# An antibody Fv against a Thermoproteaceae thioredoxin domain protein

The starting design is an antibody Fv set against a thioredoxin domain protein from Thermoproteaceae. Every structure and outcome here is a computational prediction, and none comes from an assay.

Target: MKYPVGYVLNSVEELGEAVKSCRAAFVMFFGRTCPYCRAFDPIFRHVGAKYADLANFVKAEVERFAFTASALGVMGTPTTFAFVDGEPAEALPGFAIAPVFEQFVQRNLRSARCG

Starting design: VH: QVQLVQSGAEVKKPGSSVKVSCKASGYSIKKYATHWVRQAPGQGLEWIGYINLLTGKTEYNQKFKDKATITADESTNTAYMELSSLRSEDTAVYYCARYSLDESYWGQGTLVTVSS VL: DIQMTQSPSTLSASVGDRVTITCSASSSVEDVHWYQQKPGKAPKLLIYTTSNLQSGVPARFSGSGSGTEFTLTISSLQPDDFATYYCHQGDISSWTFGQGTKVEVK

Folding the sequences together gives this model.
Amino acid sequence: MKYPVGYVLNSVEELGEAVKSCRAAFVMFFGRTCPYCRAFDPIFRHVGAKYADLANFVKAEVERFAFTASALGVMGTPTTFAFVDGEPAEALPGFAIAPVFEQFVQRNLRSARCG
Amino acid sequence: QVQLVQSGAEVKKPGSSVKVSCKASGYSIKKYATHWVRQAPGQGLEWIGYINLLTGKTEYNQKFKDKATITADESTNTAYMELSSLRSEDTAVYYCARYSLDESYWGQGTLVTVSS
Amino acid sequence: DIQMTQSPSTLSASVGDRVTITCSASSSVEDVHWYQQKPGKAPKLLIYTTSNLQSGVPARFSGSGSGTEFTLTISSLQPDDFATYYCHQGDISSWTFGQGTKVEVK
């Protein structure tokens, strides 16, 4: 299933769909009270919009996804995971300026389309 | 297939150290956190900590912060846990485990016996 | 630390029985996960995020609950189900497990 850029996931099932329905997916784990997450959100959305046809760009609230975050080794927010072919490929801990995040996106993209 | 194969059983004296290995196959240990859990004889499960090479994080249960050191070697696809200053209450089976979004995989366990 | 307390510690049952195991958390948790462990084997994940069955787990297993109270139910116990069961919370920076419930032959 294709998700709008910056969609906030509501369940583990949606997370599973988001990482499997496109060859590449970018999942930003964010905290409920997280200033760096608020600062990173417009960068995540802006860069995500440029590559929206090639990948899902979704967000997961760490308080609601605590087990998944813990199992993946996420201890701080924001943290963005790149998933390729349904598996974690790379993690970007913390805030990143747009050129850094765009490079992270580009090196994890594949030719497969969403859907 | 995803597999985690641990090193063999160890018998150690109090005050010594031990290093348990956990070799992964079927995936790269860089992709997922590797957790360590122990189980003393006749007892329940106790989380020790994890390492995640993607995030660069290594975290410990506070109880084990001065006892355990968790490392990994991406080139051999192997995680390690070293226990120092062993005492008799450290006698346990030690497991490594990896989680995906909806699955978990565990090693076969390594018995560490600490006896004087 | 969130403490997880299971009840009962030991349960004697016969094939065909409905078995219910409870897990109480010392403070509210988002989800609980359930594991089965047989002697000499590693734990096996049965149920993740309270009610989702792991692939390959028989439909006779189910989980429910919220807040501080969670249950694992086996609707009709089979010979393969005699084992020890653990609940687990991982929605804080550290994981904690219940002390275990041994399901044994009556």

Binder residues carry H: for the heavy chain or L: for the light, and target residues have no prefix. Numbering runs sequentially along each chain, following no antibody scheme.

CDR-H3 and several light-chain residues gather around the target helix spanning Ala66 to Leu72, and CDR-H3 also reaches Leu15 on another helix. CDR-H2 covers the loop at Gly73 and Met75, along with the strand residues Phe81 and Pro88 to Glu90. Nearby, H:Lys31 of CDR-H1 forms a salt bridge with Glu87.

## CDR-H1, CDR-H3 and the light-chain framework

The first candidate changes H:tyrosine 32 to phenylalanine in CDR-H1, where the tyrosine rests against Pro88. When you put this into the binder, predicted affinity holds, and the starting design remains the running best. The phenylalanine touches Glu87 and Pro88, suggesting that the hydroxyl is dispensable at this stage.

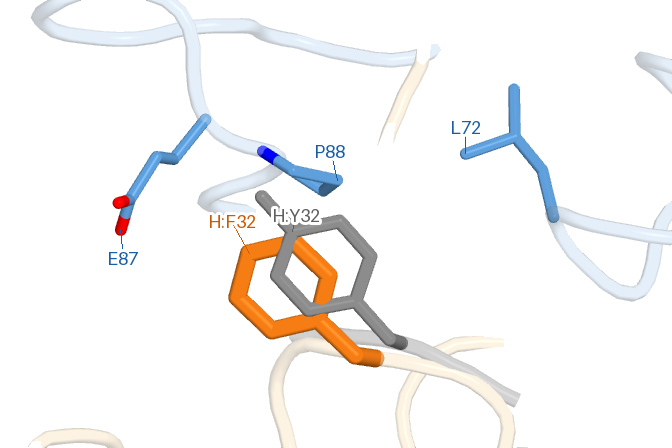
H:tyrosine 32 to phenylalanine, with the old side chain gray, the new one orange, and target residues Leu72, Glu87 and Pro88 blue. Only one of the repeated predictions is pictured each time, with dashes for its possible hydrogen bonds; only those that persist from model to model count as bonds in the text.

Next comes H:leucine 101 to phenylalanine, at the CDR-H3 position touching Leu15. Once evaluated, this binder is predicted to bind more strongly than the running best, and the change is carried forward. The ring reaches Val12, Leu15, Gly16 and Thr68. Its broader nonpolar surface probably bridges the two helices better, outweighing the loss of hydrogen bonds from H:His35 and H:Tyr50 to the target backbone.

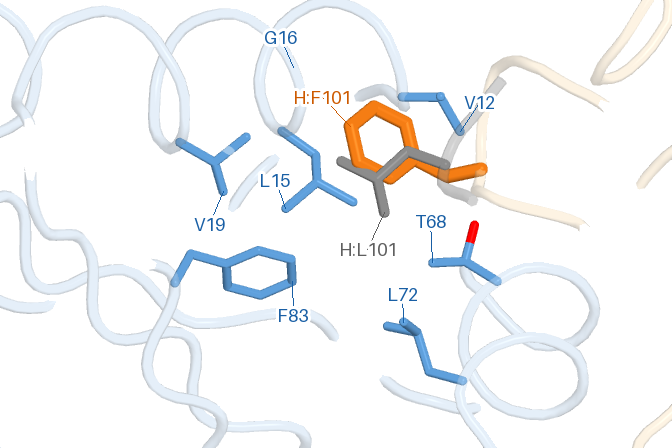
H:leucine 101 to phenylalanine, among target residues Val12, Leu15, Gly16, Thr68 and Phe83.

Changing H:phenylalanine 101 to alanine removes the ring from those helices. As far as predicted binding goes, this is strongly detrimental, so phenylalanine stays. No reliable bound arrangement emerges, plausibly because a methyl group leaves the hydrophobic patch unfilled.

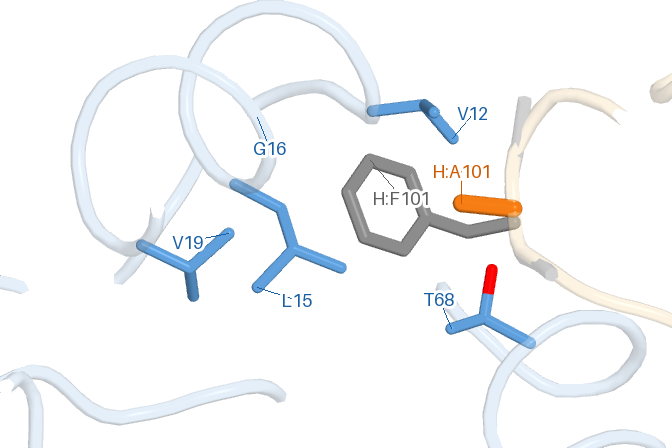
H:phenylalanine 101 to alanine, beside target residues Val12, Leu15, Gly16 and Thr68.

In the framework, L:tyrosine 48 to glutamine replaces a ring lying against Val12. If this is engineered into the binder, the target is expected to find it an essentially unchanged partner, and tyrosine is retained. Glutamine meets Phe67 instead, while H:Phe101 trades Val12 for Phe83. These exchanges appear to cancel out.

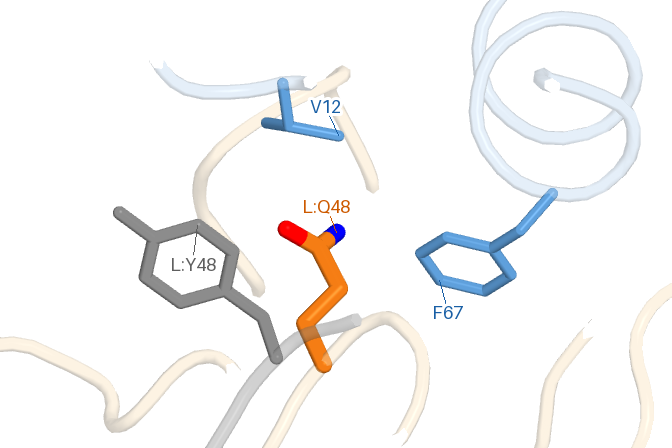
L:tyrosine 48 to glutamine, with target residues Val12 and Phe67.

## The target's strands and helices

In CDR-H2, H:leucine 54 to arginine alters a side chain lying across Phe81, Pro88, Ala89 and Glu90. For this variant, we'd expect binding to be far weaker than the running best's, so leucine stays. The complex is too uncertain to show new contacts. A long, charged side chain may fit this shallow nonpolar spot poorly, despite the nearby glutamate.

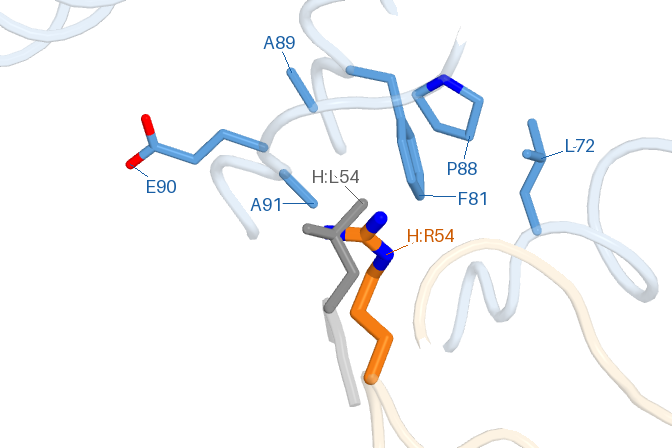
H:leucine 54 to arginine, near target residues Phe81, Pro88, Ala89 and Glu90.

One candidate pairs H:phenylalanine 101 to glutamate with L:glutamate 30 to arginine. The phenylalanine touches Val12, Leu15, Gly16 and Thr68, and the CDR-L1 glutamate touches Arg64. In silico, the pair should sharply lower affinity, and neither change is kept. The binder cannot be placed with confidence. Charge in a hydrophobic patch and repulsion from Arg64 are both plausible causes, but this candidate cannot separate them.

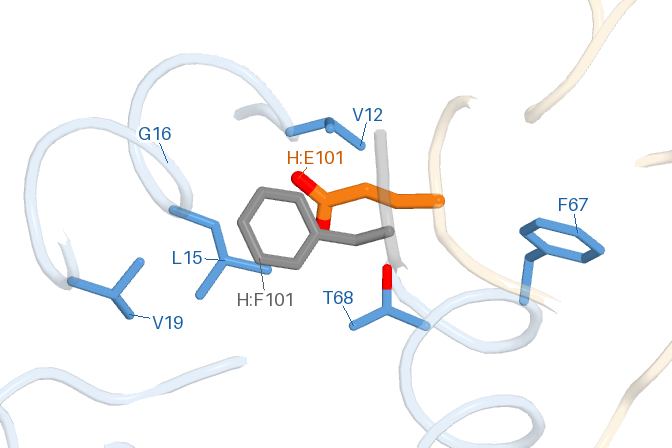
H:phenylalanine 101 to glutamate, with target residues Val12, Leu15, Phe67 and Thr68.

H:phenylalanine 101 to histidine offers a different ring to the same helical patch. When you put it into the binder, predicted affinity falls steeply, and the running best stands. There is no trustworthy structure to inspect. Histidine is smaller and more polar, so the series suggests that this site needs nonpolar bulk, and that a ring alone is insufficient.

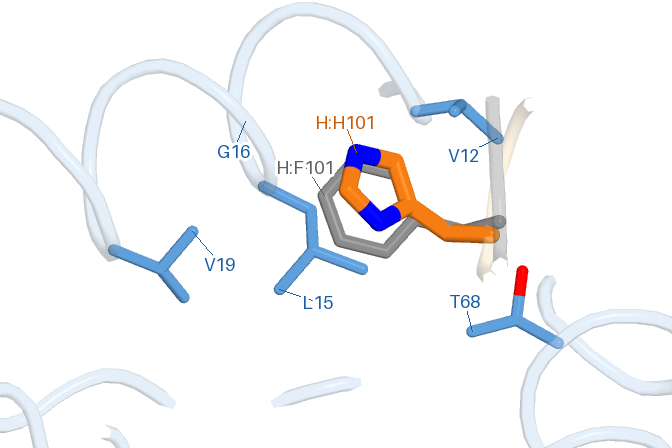
H:phenylalanine 101 to histidine, facing target residues Val12, Leu15, Gly16 and Thr68.

Also in CDR-H3, H:tyrosine 99 to valine shortens a side chain that contacts Phe67. On evaluation, this binder is predicted to bind about as strongly as the running best, which keeps its tyrosine. Valine still reaches Phe67, so a modest nonpolar contact may suffice here.

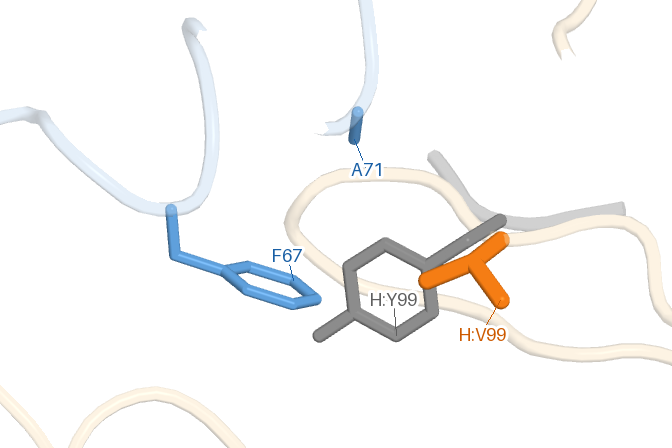
H:tyrosine 99 to valine, beside target residues Phe67 and Ala71.

## Around Ser70, Gly73 and Pro88

Another candidate combines H:asparagine 52 to methionine in CDR-H2 with L:aspartate 91 to asparagine in CDR-L3. H:Asn52 hydrogen-bonds to the Leu72 backbone, while L:Asp91 only grazes Ala66 and Ser70. For modelled binding, the pair is beneficial, and both changes join the running best.

H:Met52 lies against Leu72 and Gly73, and L:Asn91 makes a backbone hydrogen bond to Ser70, although the salt bridge from H:Asp102 to Lys20 disappears. Added nonpolar contact, the new bond or the removal of a charge could each help, and neither change can take the credit alone.

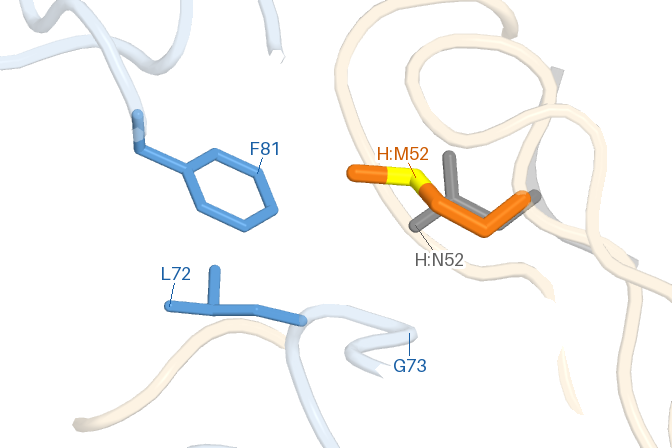
H:asparagine 52 to methionine, with target residues Leu72, Gly73 and Phe81.

H:tyrosine 32 to methionine returns to the ring beside Pro88. If this is built into the binder, the target is predicted to find it a looser partner, so tyrosine remains. Methionine preserves the Pro88 contact, but H:Tyr99 loses touch with Ala71. A flexible chain may support this edge less well than a flat ring.

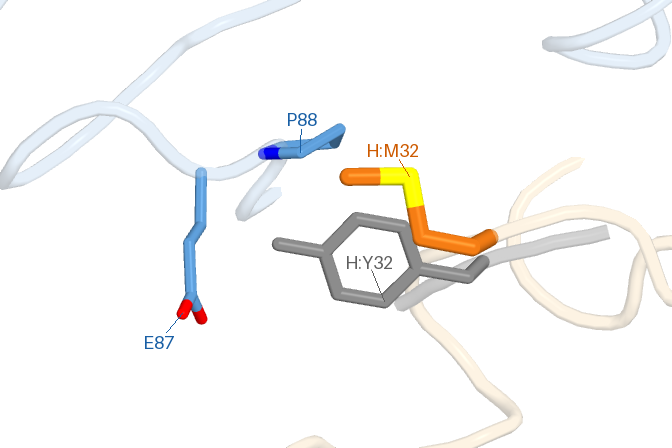
H:tyrosine 32 to methionine, next to target residues Glu87 and Pro88.

Next door in CDR-H1, H:alanine 33 to leucine enlarges a residue that just brushes Ala71. For this variant, we'd expect much weaker binding than the running best's, and alanine stays. No dependable complex is obtained. There is probably too little room against the helix, as a light contact need not mean spare space.

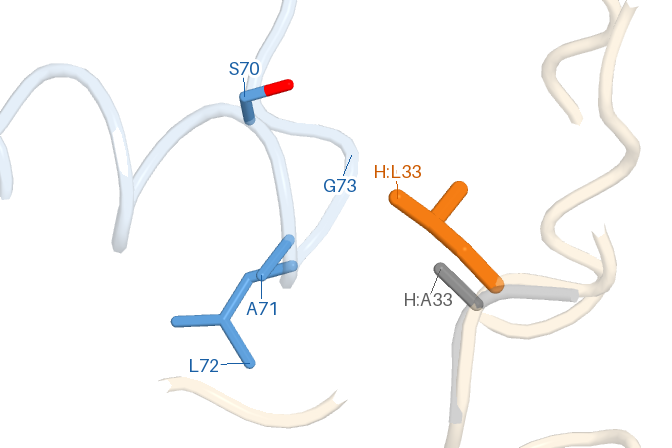
H:alanine 33 to leucine, near target residues Ser70, Ala71, Leu72 and Gly73.

H:leucine 54 to phenylalanine changes a side chain now touching Pro88, Ala89 and Glu90. In silico, this should greatly lower affinity, so it is dropped. The binding geometry is left unresolved. Since arginine also fares badly, size and shape probably matter here beyond hydrophobicity.

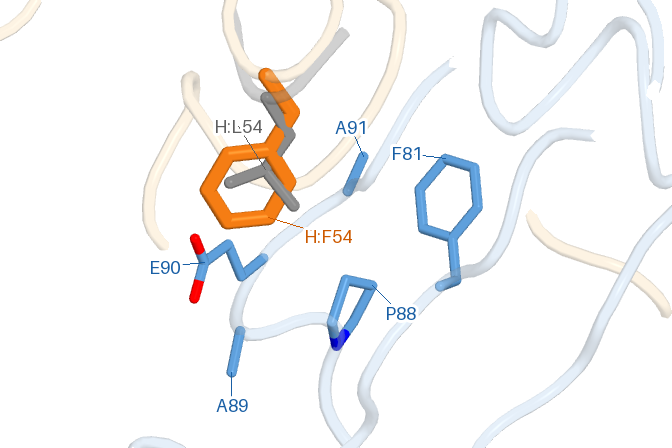
H:leucine 54 to phenylalanine, beside target residues Phe81, Pro88, Ala89 and Glu90.

In CDR-L3, L:tryptophan 95 to tyrosine replaces a ring that leans on Ser70 and hydrogen-bonds to it. When you make this change, predicted affinity falls, and tryptophan is retained. Tyrosine still touches Ser70 but bonds to the Ala71 backbone instead. The larger indole and its bond to Ser70 seem to suit this helix better.

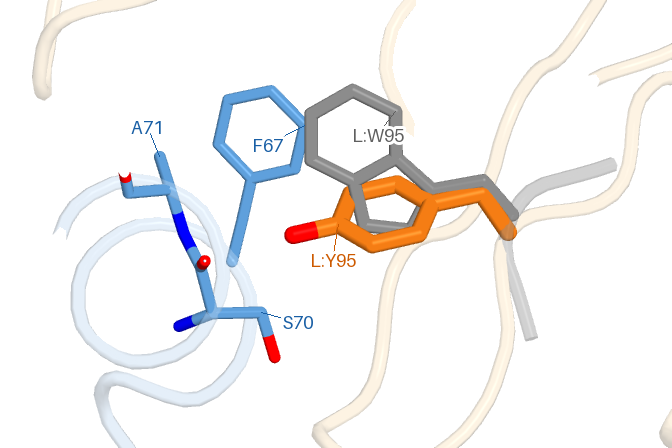
L:tryptophan 95 to tyrosine, with target residues Phe67, Ser70 and Ala71.

## The Met75 loop and the strand at Glu87

H:lysine 57 to asparagine alters a CDR-H2 residue resting on Met75. Once evaluated, this binder is predicted to bind more strongly than the running best, and it takes that place. Asparagine keeps the Met75 contact and hydrogen-bonds to the Gly73 backbone, while L:Ile92 also reaches Met75. The short amide probably sits at a good distance to engage the loop's exposed backbone.

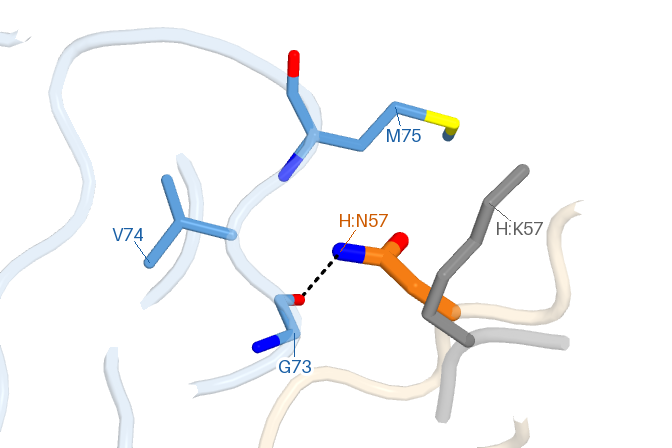
H:lysine 57 to asparagine, along target residues Gly73, Val74 and Met75.

H:tyrosine 32 to valine replaces a ring that now touches Glu87 and Pro88 and hydrogen-bonds to Glu87. As far as computed binding goes, this is severely detrimental, and tyrosine stays. Valine retains only Pro88. Despite new contacts elsewhere, H:Lys31 loses its salt bridge and H:Met52 leaves Leu72 and Gly73, suggesting that the ring helps seat both CDR-H1 and CDR-H2.

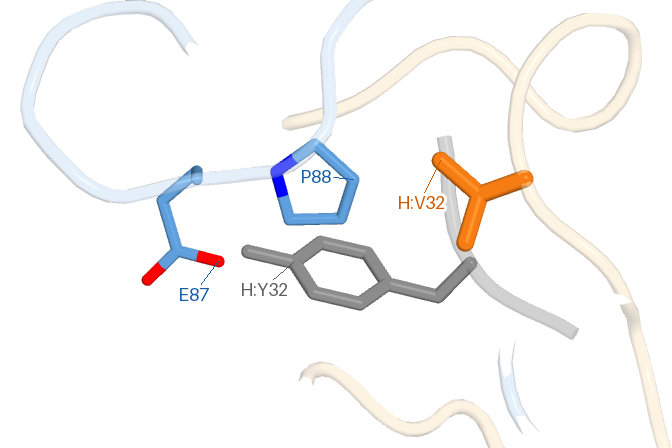
H:tyrosine 32 to valine, beside target residues Glu87 and Pro88.

## The whole interface

The best design overall carries H:leucine 101 to phenylalanine, H:asparagine 52 to methionine, L:aspartate 91 to asparagine and H:lysine 57 to asparagine. It is predicted to bind far better than the starting design, and its interface is modelled with confidence.

Final design: VH: QVQLVQSGAEVKKPGSSVKVSCKASGYSIKKYATHWVRQAPGQGLEWIGYIMLLTGNTEYNQKFKDKATITADESTNTAYMELSSLRSEDTAVYYCARYSFDESYWGQGTLVTVSS VL: DIQMTQSPSTLSASVGDRVTITCSASSSVEDVHWYQQKPGKAPKLLIYTTSNLQSGVPARFSGSGSGTEFTLTISSLQPDDFATYYCHQGNISSWTFGQGTKVEVK

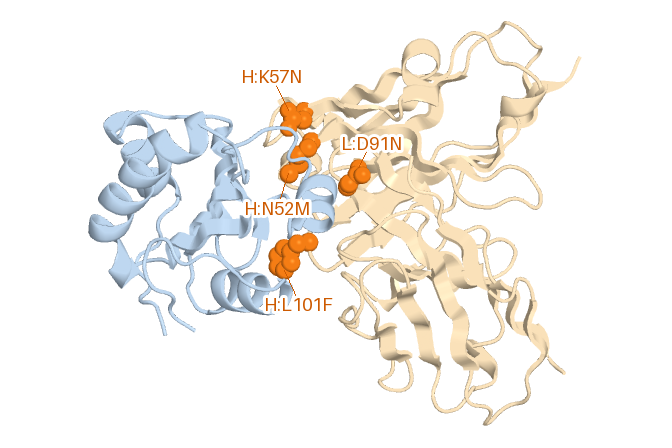
The final complex, with the target pale blue, the binder pale orange, and side chains that differ from the start as orange spheres.

On the target's helices, the predictions favor a large nonpolar ring at H:101, covering Val12, Leu15, Gly16 and Thr68 and extending to Phe83, together with tryptophan at L:95 against Ser70. At the Gly73 loop, they favor asparagine at H:57 for its hydrogen bond to the backbone. H:Met52 and L:Asn91 are supported only as a pair. Along the strands, they favor leucine at H:54 and an aromatic ring at H:32, beside the salt bridge from H:Lys31 to Glu87. H:99 and L:48 each tolerate the one replacement tried.

The predictions argue against small or polar residues at H:101, bulkier ones at H:33 or H:54, tyrosine at L:95, and removal of the ring at H:32.